# Reshaping a minibinder against a DinB-like protein

The starting design is an 89-residue helical minibinder that lies against helices and loops of its target, a DinB-like domain-containing protein from Chloroflexota.

Target sequence: MKELLEYREKLIARLGEAAAEFCAACESFADPSTNVEGEWNVHQIAAHTRDGERFVYGARIRRTLSEDNPEFPSFNADHWMAEHYKADEPLASVLGEFSASIAGMCSALKEMPQEGWSRLSRHETLGSGLTLQLWVERSLAHIEEHLQSLKKVGIS

Starting design: MKLSEEEEEEVKKSAEEAVEELKEVFKENGIKNVDKKKVVKIVKKHYEKLAKKNPLYAVIFDLFLFEKLGLEEYIVLKKILITLYFKDV

Computed backbone of the complex, before any changes:
């Protein structure tokens, strides 16, 4: 029991740290049009990650806290970017919204009762029995994945 | 809703089997070089069976995994599952 609380506290702490590192990594590029992942540049990665955390993982966490066993659709990142990406959106604005989304998520997780971590959801391709803890873990993994891509290009 | 003793024992038995299999995989190459495909196969087998019967079984299964593995091995397990098993979102 004490170790499970520690694990969850570590998740929240790393989520905040990873978000800060992600923003710093994006800002370290002199040219945000530098290609990072496939056909996506730094600006596109920032926008994608902001949207994923705000509209996918953040929404799933909020709905799992407020609804009984909600069902979530799959997310198509390429389709979303084709419909919503704005090349002229300031990078600072994108990163500001991303940071605010993660800070809000961390605050909600810290304030909720521990039973909230075990609240259930469903996903159209992943099935049932999916906890709020899983969505927090996926949110962090999503940030870490893109952070690693930024670091790989920035270092070389 | 609370699980009956029989339901809880079924979930616990499944978790014990999974942990036994996982510890063999962790031992093969050490915890830092785990065969990730084997880990996913083991957990998928138990998790899907339990979650199909009752989603609460999957939650309790995960809690038993944590209890039996401890923090260090559980972190390794979750990182593998989150990146390979629960990757499609």
């Amino acid at each position: 029991m004490k170790e499970l609380l520690e694990y969850r506290e570590k998740l929240i702490a790393r989520l905040g740290e990873a978000a800060a590192e992600f923003c710093a990594a994006c800002e370290s590029f002199a040219d945000p049009s530098t290609n990072v992942e496939g056909e996506w540049n730094v600006h596109q990665i920032a926008a994608h990650t902001r949207d994923g955390e705000r509209f996918v993982y953040g929404a799933r966490i909020r709905r799992t806290l407020s609804e009984d066993n909600p069902e979530f659709p799959s997310f198509n990142a390429d389709h979303w970017m084709a419909e919503h990406y704005k090349a002229d959106e300031p990078l600072a604005s994108v990163l500001g919204e991303f940071s605010a989304s993660i800070a809000g998520m961390c605050s909600a997780l810290k304030e909720m009762p521990q039973e909230g971590w075990s609240r259930l959801s469903r996903h159209e391709t992943l099935g049932s029995g999916l906890t709020l803890q899983l969505w927090v873990e996926r949110s962090l993994a999503h940030i870490e994945e893109h952070l690693q891509s930024l670091k790989k290009v920035g270092i070389s | 809703m609370k699980l009956s003793e029989e339901e809880e024992e079924e979930v616990k038995k499944s978790a014990e089997e999974a942990v036994e299999e996982l510890k063999e995989v962790f031992k093969e190459n050490g915890i830092k070089n785990v065969d990730k495909k084997k880990v996913v196969k083991i957990v998928k087998k138990h998790y899907e069976k339990l979650a199909k019967k009752n989603p609460l079984y999957a939650v309790i299964f995960d809690l038993f995994l944590f209890e039996k593995l401890g923090l260090e091995e559980y972190i390794v397990l979750k990182k593998i599952l989150i990146t390979l098993y629960f990757k499609d979102v």

The binder's fourth helix rests L71, Y74 and I75 against target Y7, while its K78 and I82 meet the target helix bearing E137. From the third helix, L56 and V59 cover target L120, and F66 meets target E3 and L4. The second helix reaches the target's S128–L130 loop, and the binder's tail extends to target R60 and F75.

All structures and effects described here come from computational prediction, not measurement. Each trial makes replacements in the template, the best design so far, and is compared with it.

## The central helix and the tail

Trial 1 makes K78R, replacing a lysine that forms a salt bridge with target E137. This is predicted to improve binding greatly, and the design becomes the template. Arginine keeps the bridge and also lies against target Y7, so its broad, flat charged group probably serves both neighbors at once.

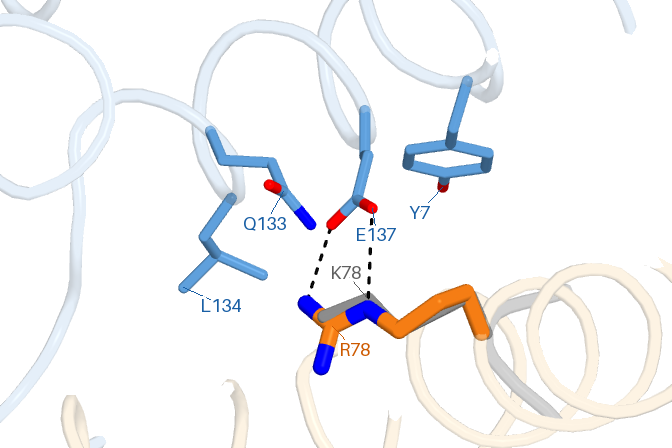
K78R near target Y7 and E137, with the old side chain gray, the new one orange and target residues blue. Here and below, any dashes link polar atoms that lie close in one sampled model; some don't hold up in repeat predictions, and the text doesn't count them.

Trial 2 combines Y47V/D62A/R78K. Binder Y47 hydrogen-bonds to the backbone of target S128 and G129, D62 grazes target Q133, and R78 links target Y7 and E137. The design ranks far lower and is dropped. No reliable placement emerges, so new contacts cannot be read. Giving up both the arginine and the tyrosine's hydrogen bonds is a plausible cause.

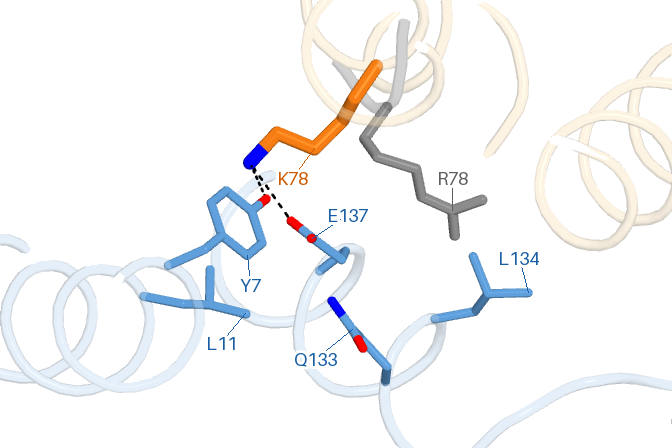
R78K with target Y7, Q133 and E137.

Trial 3 tries V59F/G70K/D88F. V59 touches target L120, G70 in a binder loop skims target E3, and D88 in the tail forms a salt bridge with target R60 beside H123 and L126. The set is predicted to be very harmful. F59 spreads over target S118, L120 and T131, K70 finds no lasting partner, and F88 reaches target L134 and W135. The lost salt bridge or the bulk at binder position 59 may outweigh this added contact.

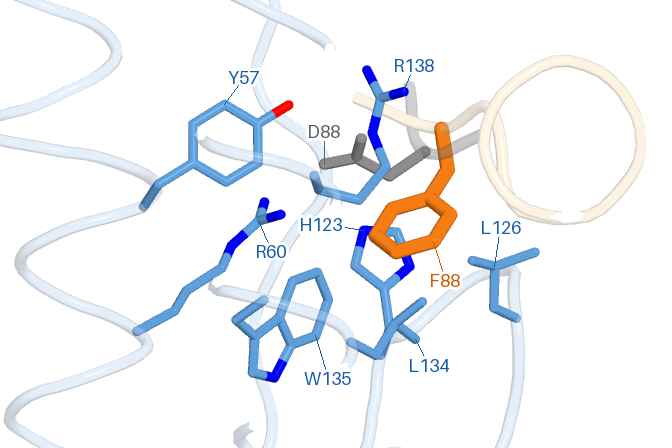
D88F among target R60, H123, L126 and W135.

Trial 4 makes L56G/I82F/D88V. L56 is only lightly against target L120 in this template, I82 lies on target E137 and R138, and D88 pairs with target R60. The result ranks far lower. G56 stays marginal, F82 reaches target A141, and V88 touches target W135 but cannot pair with R60. Both designs lacking D88 fare badly, which suggests its charge matters, though neither isolates it.

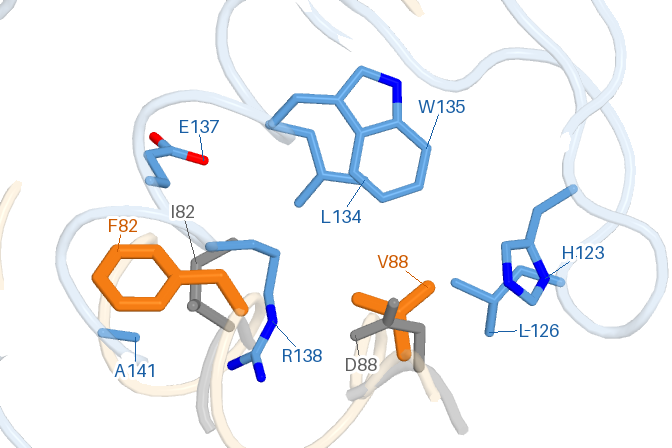
D88V and I82F near target H123, W135, E137 and A141.

## Around the target's S128–L130 loop

Trial 5 introduces Y47W in the second helix, where tyrosine hydrogen-bonds to the backbone of target S128 and G129. The replacement is predicted to be helpful and joins the template. Tryptophan gives up those bonds and settles against target G129 and L130, while binder R78 and I82 gain packing with target E137 and L134, respectively. A broad ring may suit this loop better than hydrogen bonds that must compete with water.

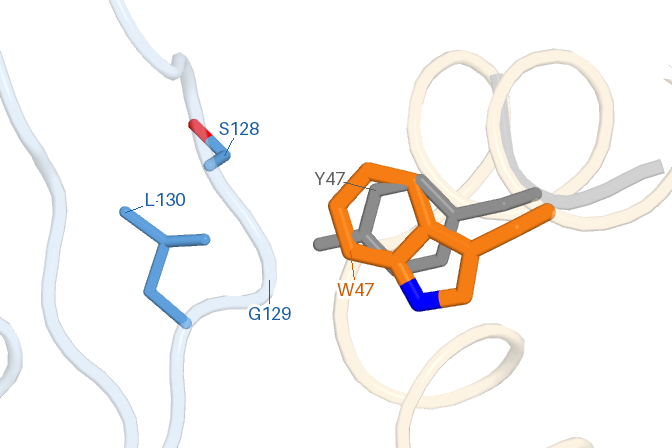
Y47W beside target S128, G129 and L130.

Trial 6 combines A51V/I75T/F86Y. A51 just reaches target S128, I75 leans on target Y7, and F86 in the tail covers target L130 and L134. Together they are predicted to be harmless, but bring no gain and are not kept. V51 meets S128 more fully, T75 and Y86 retain their partners, and binder P55 and D88 lose some contact. Small gains and losses could be cancelling.

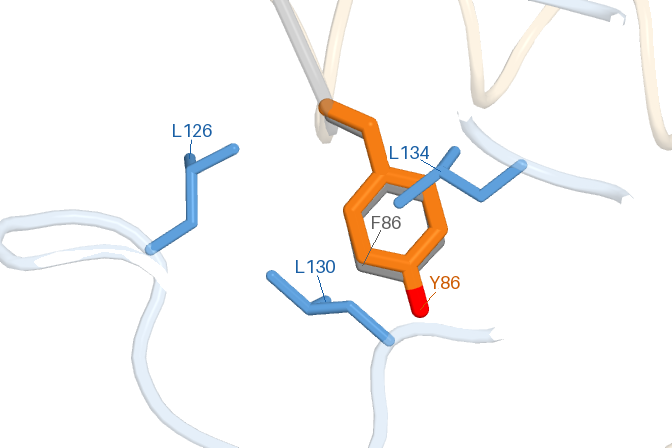
F86Y with target L126, L130 and L134.

## The target's first helix and the leucine patches

Trial 7 makes K2E/L63Q/L71E. Binder K2 has no stable partner, L63 brushes target L4, and L71 rests on target E6 and Y7. The combination is predicted to impair binding. E2 remains free and Q63 touches target M1. E71 gains a salt bridge with target K10, but leaves Y7 and sits near the negative E6. Repulsion and lost nonpolar contact may cost more than the bridge returns.

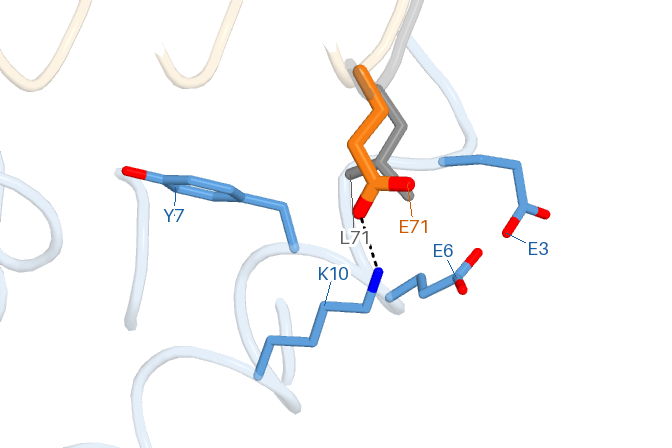
L71E near target E6, Y7 and K10.

Trial 8 tests F86Y alone, at the ring covering target L130 and L134. It ranks lower. Tyrosine keeps both contacts and its backbone hydrogen-bonds to target R138, but binder R78, I82 and D88 each lose some packing. The hydroxyl may fit poorly among leucines, a cost the other replacements in trial 6 perhaps offset.

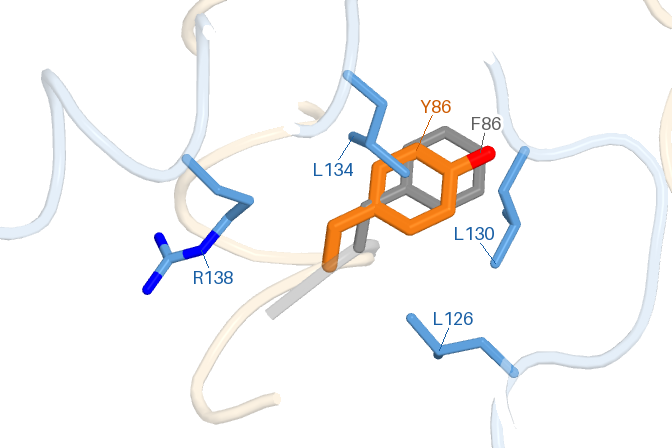
F86Y beside target L130, L134 and R138.

Trial 9 places L56Y in the third helix, where leucine touches target L120. Predicted binding is essentially unchanged, and the template stays. Tyrosine meets the same residue, so its larger ring apparently adds nothing useful.

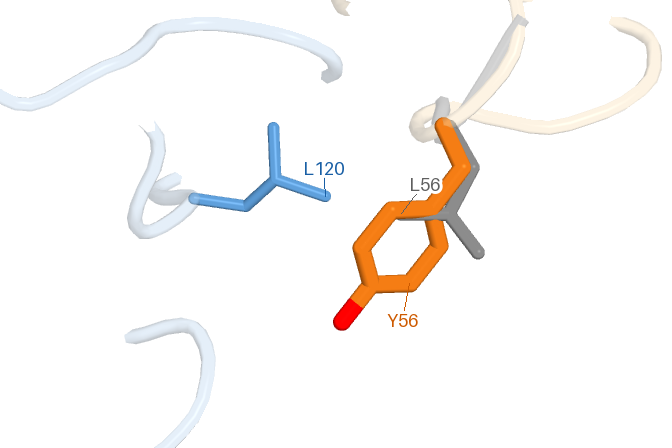
L56Y next to target L120.

Trial 10 makes L71G, removing the side chain that lies against target E6 and Y7. This is predicted to impair binding severely. Glycine only grazes target E3, and binder R78 and I82 lose packing farther along the helix. Leucine probably helps seat the whole helix, and glycine's flexibility may compound its loss.

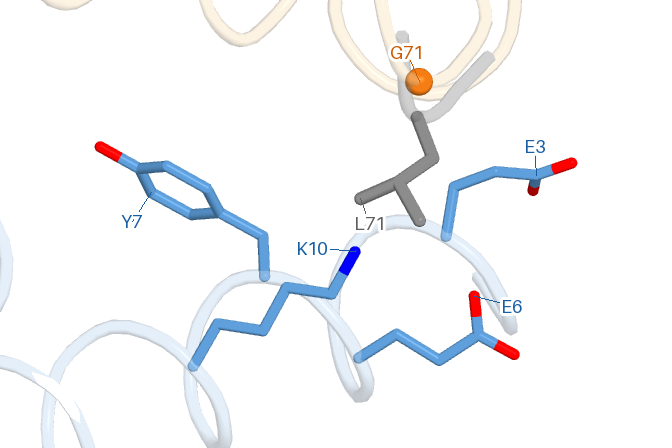
L71G with target E3, E6 and Y7.

Trial 11 makes M1S at the binder's first residue, which has only a glancing contact with target S118. The replacement is predicted to be harmless and is not adopted. Serine has no persistent partner, consistent with this end contributing little.

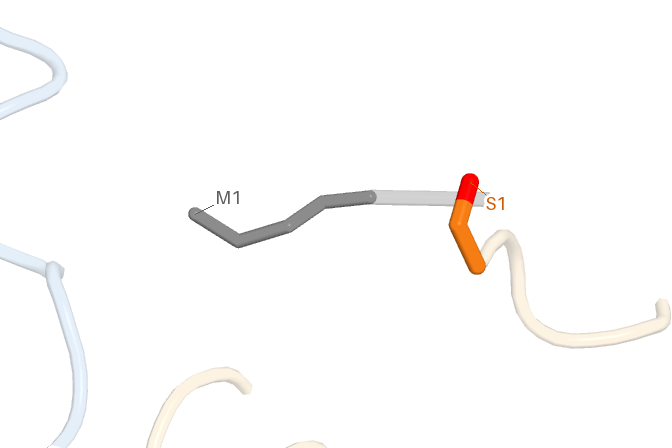
M1S with the old binder overlaid on the new pose and no target residue near enough to draw.

Trial 12 combines V59F/R78K/F86I. V59 contacts target L120, R78 spans target Y7 and E137, and F86 covers target L130 and L134. The design ranks far lower, and its position on the target is too uncertain to assign contacts. Disturbing three patches together may be too much, but no single replacement can be blamed.

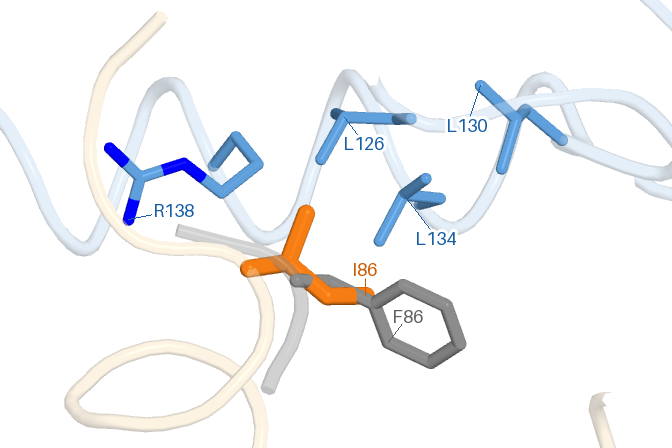
F86I near target L126, L130 and L134.

## The binder's third helix and its neighbors

Trial 13 makes A51V/L63Q/F66L. A51 and L63 lightly touch target S128 and L4, respectively, while F66 lies on target E3 and L4. The set is predicted to improve binding, and all three enter the template. V51 and Q63 sit more closely against their partners, and L66 adds target M1 to its contacts. A closer fit at these edges may explain the gain, though the credit cannot be divided.

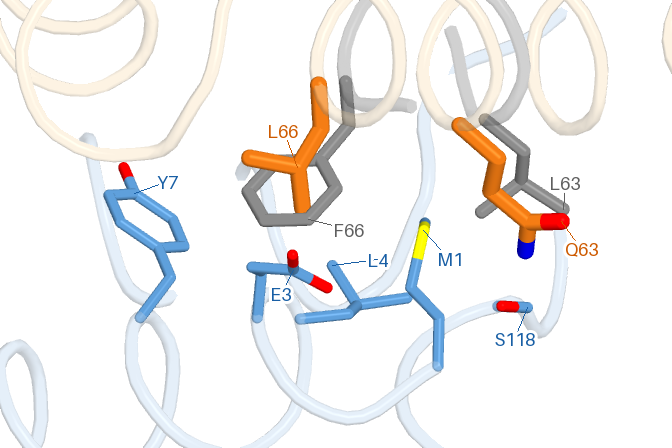
F66L and L63Q beside target M1, E3 and L4.

Trial 14 tests I75T alone, where isoleucine leans on target Y7. The design ranks about level, so I75 stays. Threonine still meets Y7, suggesting that a smaller branched side chain is enough here.

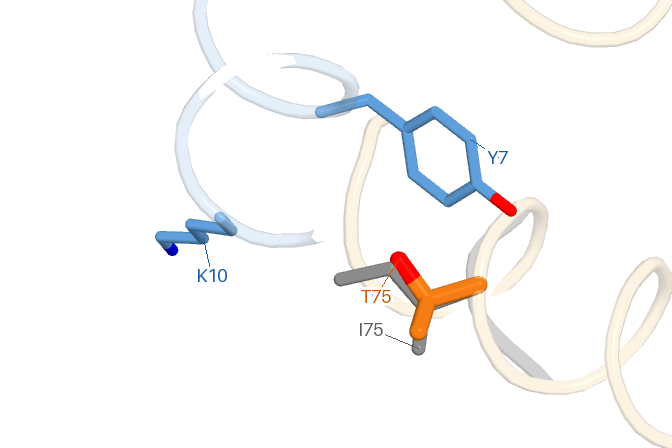
I75T with target Y7 and K10.

Trial 15 introduces A58S at a third-helix alanine that skims target G129. It is predicted to be harmless, without earning a place in the template. Serine hydrogen-bonds to the G129 backbone, but this may merely replace a bond to water.

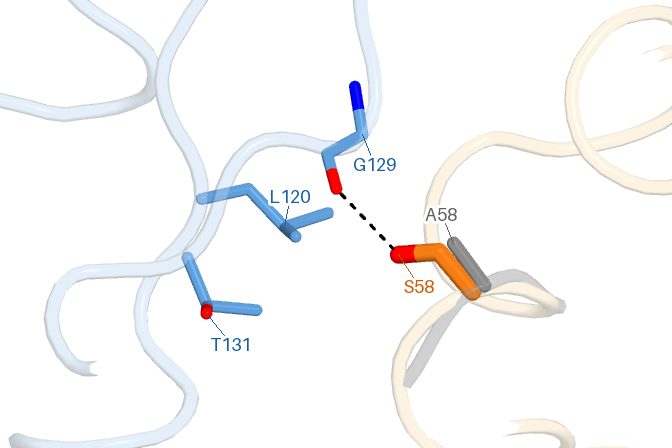
A58S near target L120, G129 and T131.

Trial 16 combines P55T/A58H/V59Y. P55 sits at the fringe of target L120, S128 and G129, A58 skims G129, and V59 rests on L120. The set is predicted to be very harmful. H58 bonds to the target G129 backbone, but T55 loses touch and Y59 trades target L120 for S118. Binder W47 and V51 also lose contacts with the target loop, so the larger side chains may be wedging the surfaces apart.

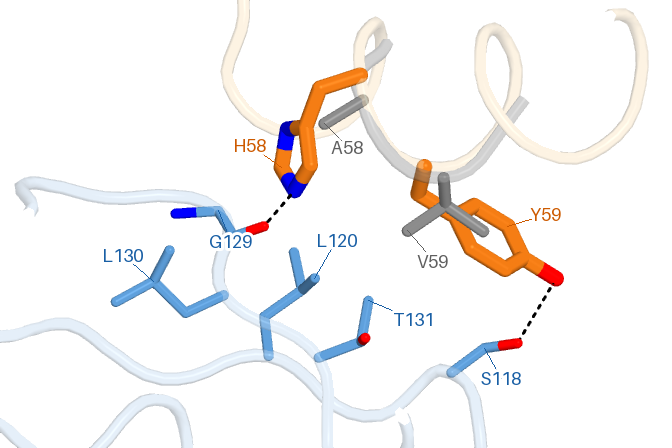
V59Y and A58H among target S118, L120 and G129.

Trial 17 makes Q63E/I82V/V89G. Q63 touches target L4, I82 contacts target L134, E137 and R138, and V89 pairs backbone to backbone with target F75. Predicted binding hardly changes, and the template stands. E63 loosens from L4 and V82 loses L134, while binder K87 gains a salt bridge with target E145. Both V82 and G89 keep their backbone hydrogen bonds, which may explain the tolerance.

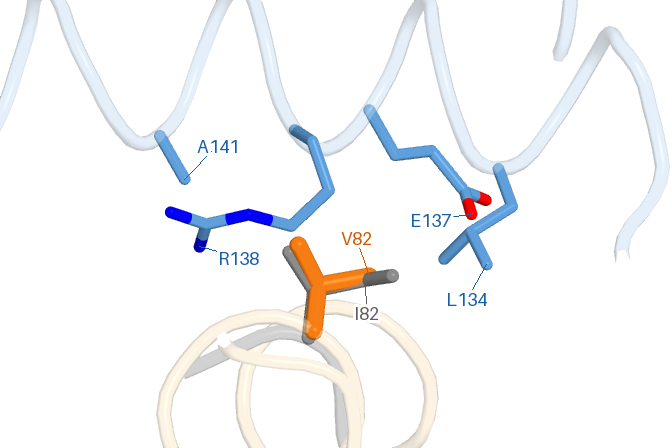
I82V beside target L134, E137 and R138.

## What the target wants from a binder

The best design comes from trial 13. It carries Y47W/A51V/L63Q/F66L/K78R and ranks far higher than the start, with a confidently predicted interface.

Final design: MKLSEEEEEEVKKSAEEAVEELKEVFKENGIKNVDKKKVVKIVKKHWEKLVKKNPLYAVIFDQFLLEKLGLEEYIVLRKILITLYFKDV

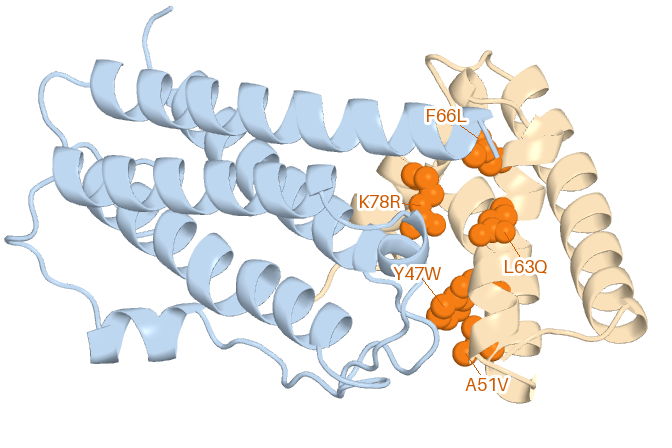
The final complex, with the target pale blue, the binder pale orange and side chains that differ from the start as orange spheres.

The predictions most clearly favor arginine at binder position 78 to span target Y7 and E137, tryptophan at 47 against target G129 and L130, leucine at 71 beside target Y7, and phenylalanine at 86 on target L130 and L134. Less directly, combined replacements support aspartate at 88 near target R60, a compact valine at 59 on target L120, and V51, Q63 and L66 as a group. Binder Y74 and I82 complete the central contact, although Y74 is never varied.

Binder positions 1, 56, 58 and 75 tolerate the single replacements tried. The predictions argue against glycine at 71 and tyrosine alone at 86 and, more tentatively, against a negative charge at 71, aromatic bulk at 59 and nonpolar residues at 88. On this target, they favor adding close packing while preserving the existing salt bridges.